Side-chain preferences of a minibinder against a beetle acyl-CoA-binding protein

The surface covered by the binder is formed by several helices and the loops beside them, and it mixes exposed hydrophobic side chains with lysine and arginine. It belongs to acyl-CoA-binding protein-like isoform X1 of Nicrophorus vespilloides, and the binder is a minibinder of 93 residues. All structures here are computed, and every gain, loss or lack of effect is likewise an estimate from calculation, with nothing measured.

The target sequence is: MTTLEARFDAACSLAKTFVIRPPDSQLLEIYSLYKQATIGDVDKSGKMNDPIAKAKWEAWNKKKGMSKEDAKKKYVSIIEEMAKAQK

The starting binder sequence is: PLTAAEILISMSIQFLLADPGEVSEESLDELLELFEEHKGELSKEESYRVKYSLVLLLFLFGESNESVEGKSNDERYEAFKRRYRRYKEREER

Here is the predicted structure of the unmutated complex.
């Protein structure tokens, strides 16, 4: 396991400890970075009946082209910042 | 140890971030039961946010053609909760 992989896994575990709900924009950002880091570019249709599912797809689609490595780095950075607000 | 409110908020965040196929019916049942049991312990804002996550998940497990336009979060929650219970009753047959 690389150092980046270990940091990414630790950040995923840290996010599961959040007990103060972050703003919606931060939730969409970490969702999109997580999907880009683990799957890569979105490949499913953007046709969604549910506004929440549509917002999540749009956020992920905006990350199209970002490497998995860069997405993992950004995910780690933002999770560590958001964790400071958890106290 | 985490309070019931903290557990509910943490679960609602995790479920909101998950894709629908990544959430089991068992996990959804657990969140719904825990929320209904402990909702009086939540602030109005916390309750709203947990209901928001539940509405998304209940929509995906219930009949999915209902319009949500113009409905409050509370109205969506009650409608989708009812639809999910009907879905579960059919599955248990």
């Amino acid at each position: 396991m690389t150092t980046l992989e270990a940091r990414f896994d630790a950040a995923c575990s840290l996010a599961k400890t959040f007990v103060i709900r972050p703003p919606d924009s931060q939730l969409l950002e970490i969702y999109s970075l997580y999907k880009q880091a683990t799957i890569g570019d979105v490949d499913k249709s953007g046709k969604m009946n549910d506004p929440i599912a549509k917002a999540k797809w749009e956020a992920w689609n905006k990350k199209k082209g970002m490497s998995k490595e860069d997405a993992k780095k950004k995910y780690v950075s933002i999770i560590e910042e958001m964790a400071k607000a958890q106290k | 140890p985490l309070t019931a409110a903290e557990i509910l908020i943490s679960m609602s965040i995790q479920f909101l971030l998950a894709d629908p196929g990544e959430v089991s019916e068992e996990s959804l049942d657990e969140l719904l039961e825990l929320f209904e049991e402990h909702k009086g312990e939540l602030s109005k804002e916390e309750s709203y946010r947990v209901k928001y996550s539940l509405v998304l998940l209940l929509f995906l497990f219930g009949e999915s053609n209902e319009s949500v336009e113009g409905k409050s979060n509370d109205e969506r929650y009650e409608a989708f909760k009812r639809r999910y219970r009907r879905y579960k009753e059919r599955e248990e047959r």

At the outset, the binder's first helix lies along target residues K16 to R21 and reaches L27, I30 and Y31. The loop after it meets target K35 and K56, while the third helix faces target R21, D24, D50 and I52. Each variant carries one substitution in the binder and is compared with the parent sequence, meaning the best design up to that point.

The first variant, D19→E, ranks lower than the parent sequence. Binder D19, in the loop after the first helix, rests against target Y31, hydrogen-bonds to it and forms a salt bridge with target K35. Glutamate keeps the charge but yields no reliable model of the complex, which suggests that the extra methylene puts the carboxylate out of register with these partners.

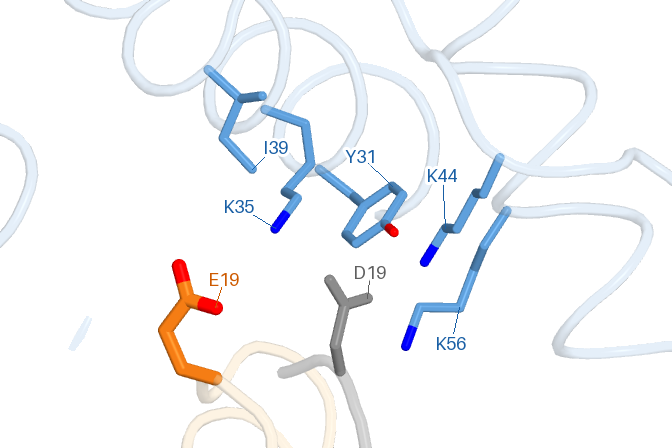
D19→E laid onto the parent pose near target Y31, K35 and K56, with the old side chain gray, the new one orange and target residues blue. Dashes in these pictures mark polar contacts in a single prediction; a bond that most other predictions lack is treated as absent in the text.

E6→D, in the first helix, is strongly disfavored by the calculation. The glutamate lies against target V19, and with aspartate the binder can no longer be placed with confidence. A shorter side chain and a weaker tendency to form helix may both contribute.

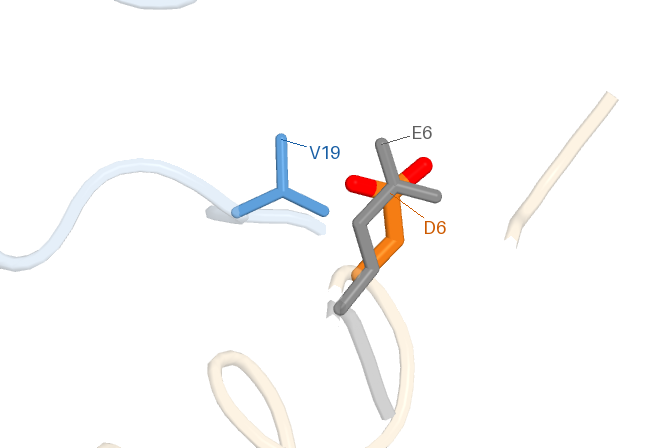
E6→D beside target V19.

With L17→Y the design ranks much lower. At the end of the first helix, the leucine nestles among target L27, I30 and Y31. The tyrosine variant has no dependable pose, plausibly because a large ring with a polar tip does not fit this hydrophobic recess.

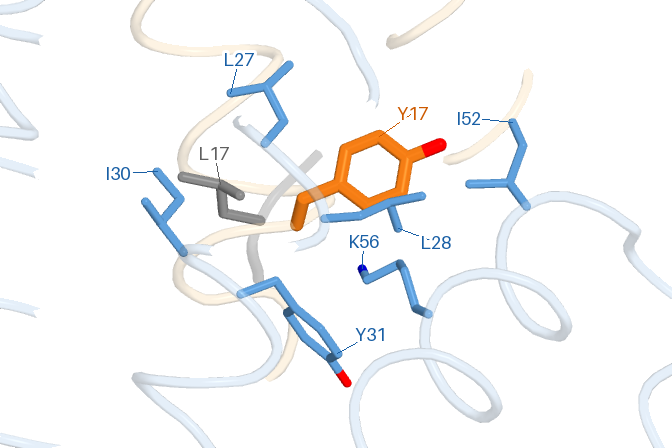
L17→Y laid onto the parent pose, with target L27, I30 and Y31.

The calculation disfavors I9→N. This first-helix isoleucine contacts target V19 and R21, and with asparagine the arrangement of the two proteins becomes uncertain. A small polar amide is probably a poor partner for the valine and for the hydrocarbon stem of the arginine.

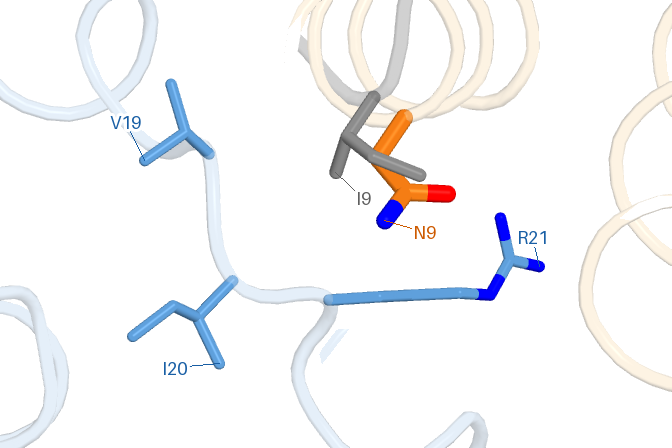
I9→N with target V19, I20 and R21.

L56→I, in the third helix, leaves the ranking essentially unchanged and is not retained. Isoleucine contacts target I52 just as leucine does, although binder D19 no longer packs against target Y31. Either aliphatic shape seems adequate here.

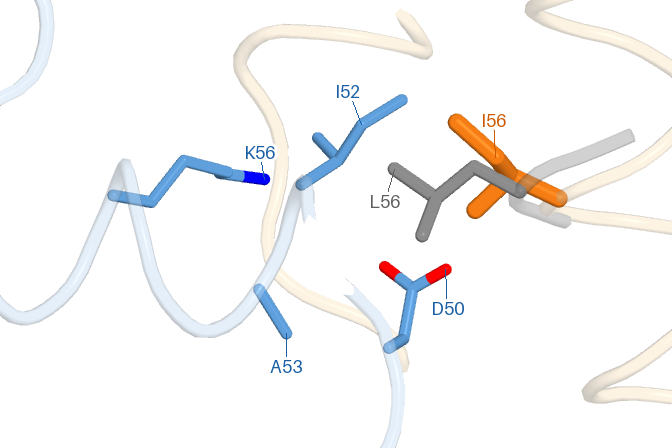
L56→I with target D50, I52, A53 and K56.

I13→L ranks far below the parent sequence. The isoleucine sits in the first helix against target F18 and R21, whereas leucine gives no trustworthy pose. Since the two residues match in size and are both hydrophobic, the position of the branch appears to matter at this site.

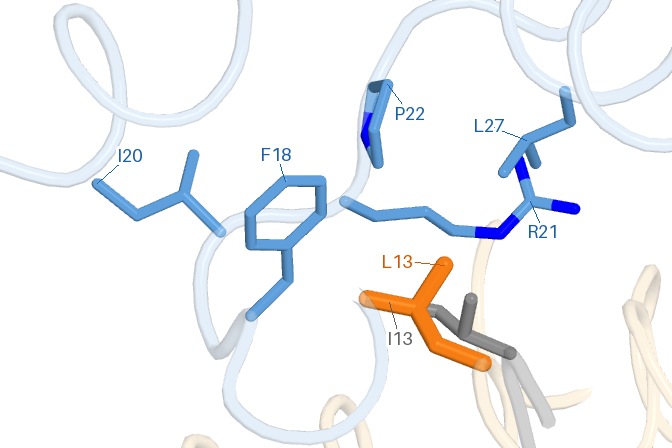
I13→L among target F18, I20, R21 and P22.

A return to position 6 with E6→L is heavily disfavored. Leucine might seem a natural replacement for a glutamate that touches target V19, yet the complex is not confidently modelled. The valine contact alone does not explain why glutamate is preferred to both leucine and aspartate.

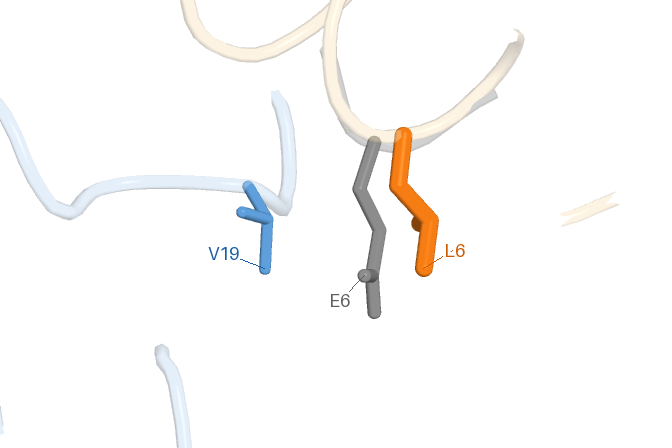
E6→L next to target V19.

R49→Y is favored by the calculation and becomes part of the parent sequence. In the third helix, the arginine forms a salt bridge with target D24 but also lies against target R21, bringing positive charges together. Tyrosine gives up the salt bridge and keeps the packing on R21. A neutral aromatic ring is a good neighbor for arginine, and relief of the repulsion probably outweighs the lost ion pair.

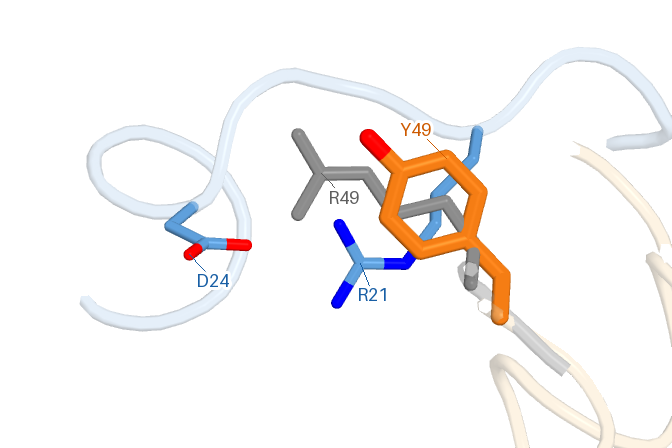
R49→Y with target R21 and D24.

On this new background, E22→Y ranks much lower. The glutamate, in the same loop as binder D19, pairs with target K35. Tyrosine cannot form that salt bridge, and the position of the binder becomes uncertain, consistent with a role for negative charge opposite this lysine.

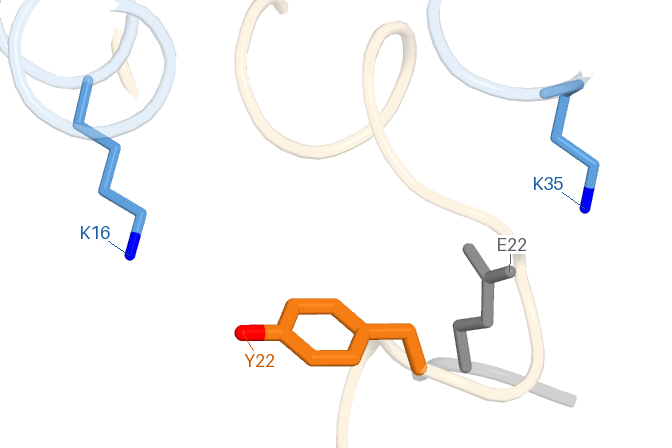
E22→Y with target K16 and K35.

I9→Q ranks below the parent sequence. In the current model the isoleucine packs against target V19, whereas glutamine only grazes V19 and R21, and binder L17 loses its contact with target Y31. As with asparagine, a polar amide seems unable to stand in for a hydrophobic side chain.

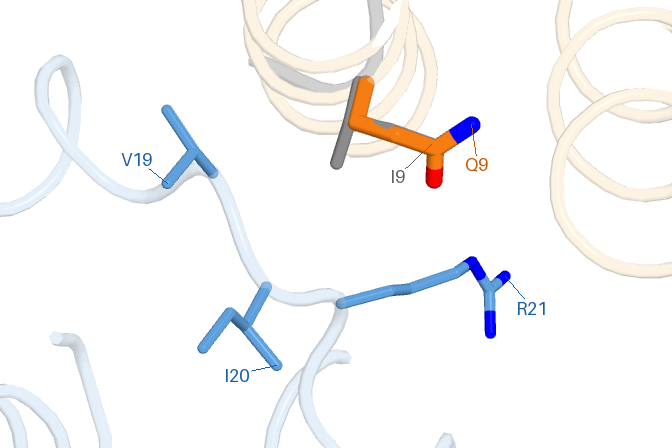
I9→Q alongside target V19, I20 and R21.

The calculation is about neutral on I9→M, so isoleucine stays. Methionine keeps the contact with target V19 and extends to R21, though binder L17 again parts from target Y31. Its length is similar to that of glutamine, which points to hydrophobic character as the more important property at position 9.

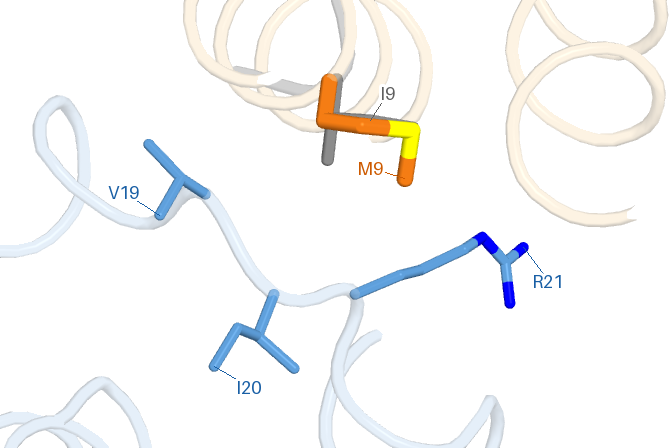
I9→M against target V19, I20 and R21.

For D19→N, the ranking falls sharply. In the parent sequence the aspartate now forms salt bridges with target K35 and K56 while still packing on and hydrogen-bonding to Y31. Asparagine has nearly the same shape but no charge, and no convincing pose is found. Together with the glutamate variant, this implies that the site needs both the negative charge and the short reach of aspartate.

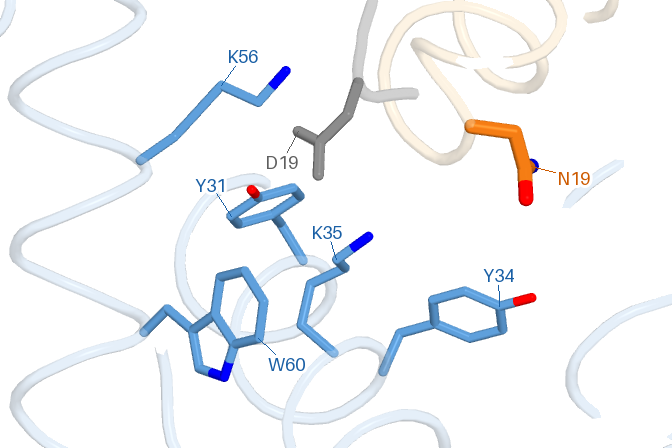
D19→N laid onto the parent pose, with target Y31, K35 and K56.

Y52→R ranks about level with the parent sequence and is not carried forward. Both side chains reach from the third helix to pack against target I52. Arginine adds a salt bridge with target D24 but comes close to the like charge of R21, and the two effects may cancel. Elsewhere, binder F59 gains a contact with target N49.

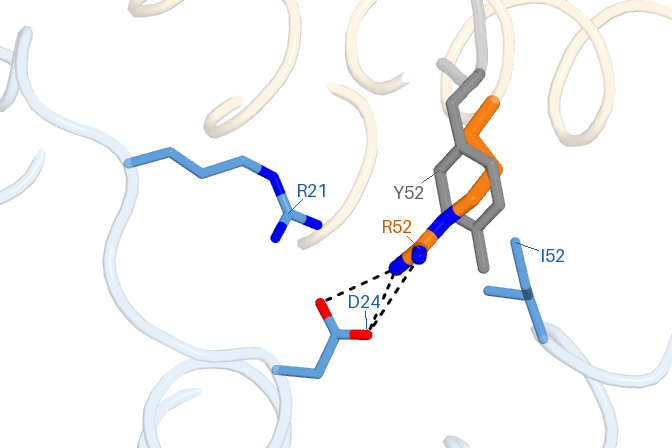
Y52→R with target R21, D24 and I52.

Q14→Y is disfavored by the calculation. From the first helix, the glutamine packs against target K16 and hydrogen-bonds to the backbone of target A15. Tyrosine preserves only the packing, so the missing hydrogen bond is the likely cost.

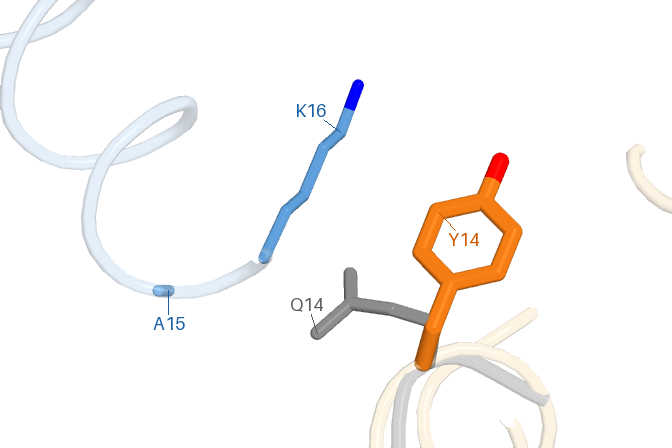
Q14→Y beside target A15 and K16.

The variant L56→Y ranks higher and becomes the parent sequence. Like leucine, the tyrosine packs against target I52, but it also hydrogen-bonds to target K56, and binder L16 now touches I52 as well. Isoleucine, which made no difference here, offered packing alone. The advantage may therefore come from a ring that covers the hydrophobic surface while carrying a hydroxyl toward the lysine.

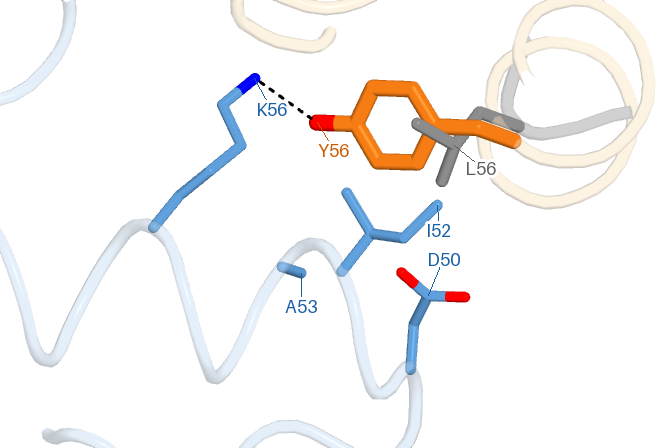
L56→Y among target D50, I52, A53 and K56.

I9→E is disfavored by a wide margin. In this parent the isoleucine spans target V19, I20 and R21, while glutamate makes only glancing contact with V19 and R21. It forms no salt bridge with that arginine, and a new one between binder R76 and target D50 does not compensate. The result again suggests that position 9 serves mainly as hydrophobic cover.

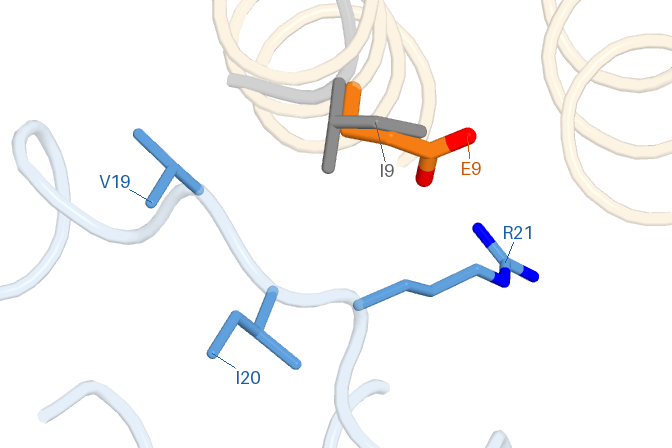
I9→E near target V19, I20 and R21.

The calculation favors F59→Q, which joins the parent sequence. The phenylalanine, in the third helix, rests against target D50, and glutamine replaces this packing with a hydrogen bond. An amide can donate to a carboxylate as a phenyl ring cannot, which probably makes it the better match for this acidic loop residue.

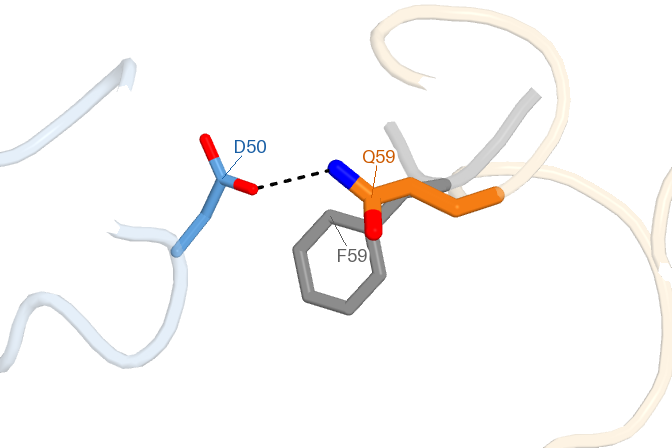
F59→Q opposite target D50.

G70→D has no appreciable effect on the ranking, and glycine is kept. Neither residue makes lasting contact with the target from this binder loop, so the result says little about the interface.

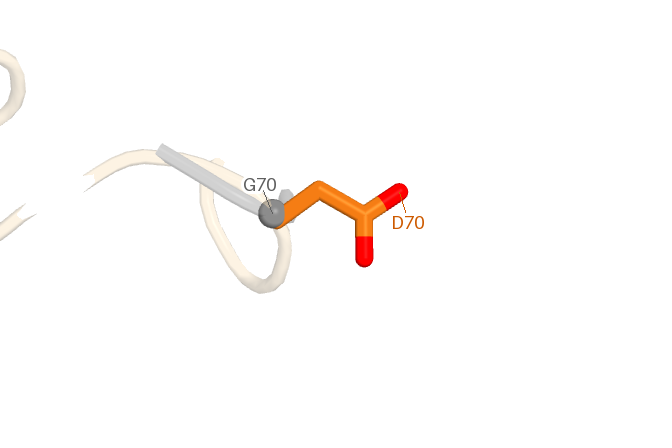
G70→D, with no target residue close enough to be drawn.

Tested again on the current parent sequence, E6→D ranks lower, though less severely than before. This time the aspartate keeps the contact that glutamate makes with target V19 and adds a salt bridge with target K87. These contacts do not account for the drop, and they show that an extra ion pair is no guarantee of a higher rank.

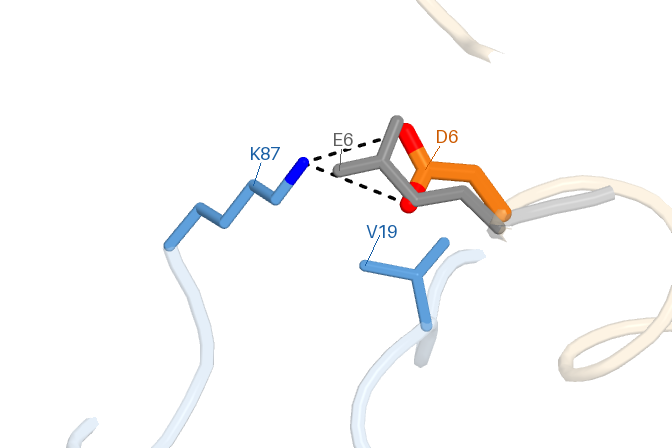
E6→D with target V19 and K87.

The best design overall combines R49→Y, L56→Y and F59→Q, all in the third helix. It ranks far above the starting design, and its interface is predicted with confidence.

Its sequence is: PLTAAEILISMSIQFLLADPGEVSEESLDELLELFEEHKGELSKEESYYVKYSLVYLLQLFGESNESVEGKSNDERYEAFKRRYRRYKEREER

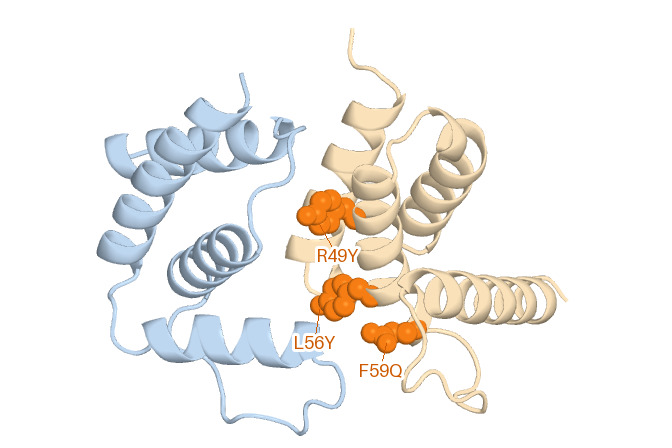
The final complex, with the target pale blue, the binder pale orange and the side chains that differ from the start as orange spheres.

Against this target, the predictions favor a first helix with closely fitted hydrophobic side chains: isoleucine or methionine at position 9 against target V19 and R21, isoleucine at 13 against F18, R21 and P22, and leucine at 17 among L27, I30 and Y31. They also favor keeping binder E6 beside target V19, and binder Q14 for its hydrogen bond to the target backbone. Binder S10 and the backbone of L16 and A18 supply further hydrogen bonds, although these positions are untested. In the following loop, aspartate is preferred at 19, where it meets target Y31, K35 and K56. Glutamate is preferred to tyrosine at 22, even though its salt bridge is not among the contacts of the final model.

On the third helix, the predictions favor neutral side chains that can pack or hydrogen-bond: tyrosine at 49 against target R21, tyrosine at 56 between target I52 and K56, and glutamine at 59 facing target D50. Binder position 52 accepts tyrosine or arginine against target I52. The choices to avoid are polar or charged residues at 9, tyrosine at 14 or 17, arginine at 49, and removal of the loop's negative charges. Even conservative exchanges call for caution, since aspartate at 6, leucine at 13 and glutamate at 19 are all disfavored by the calculation.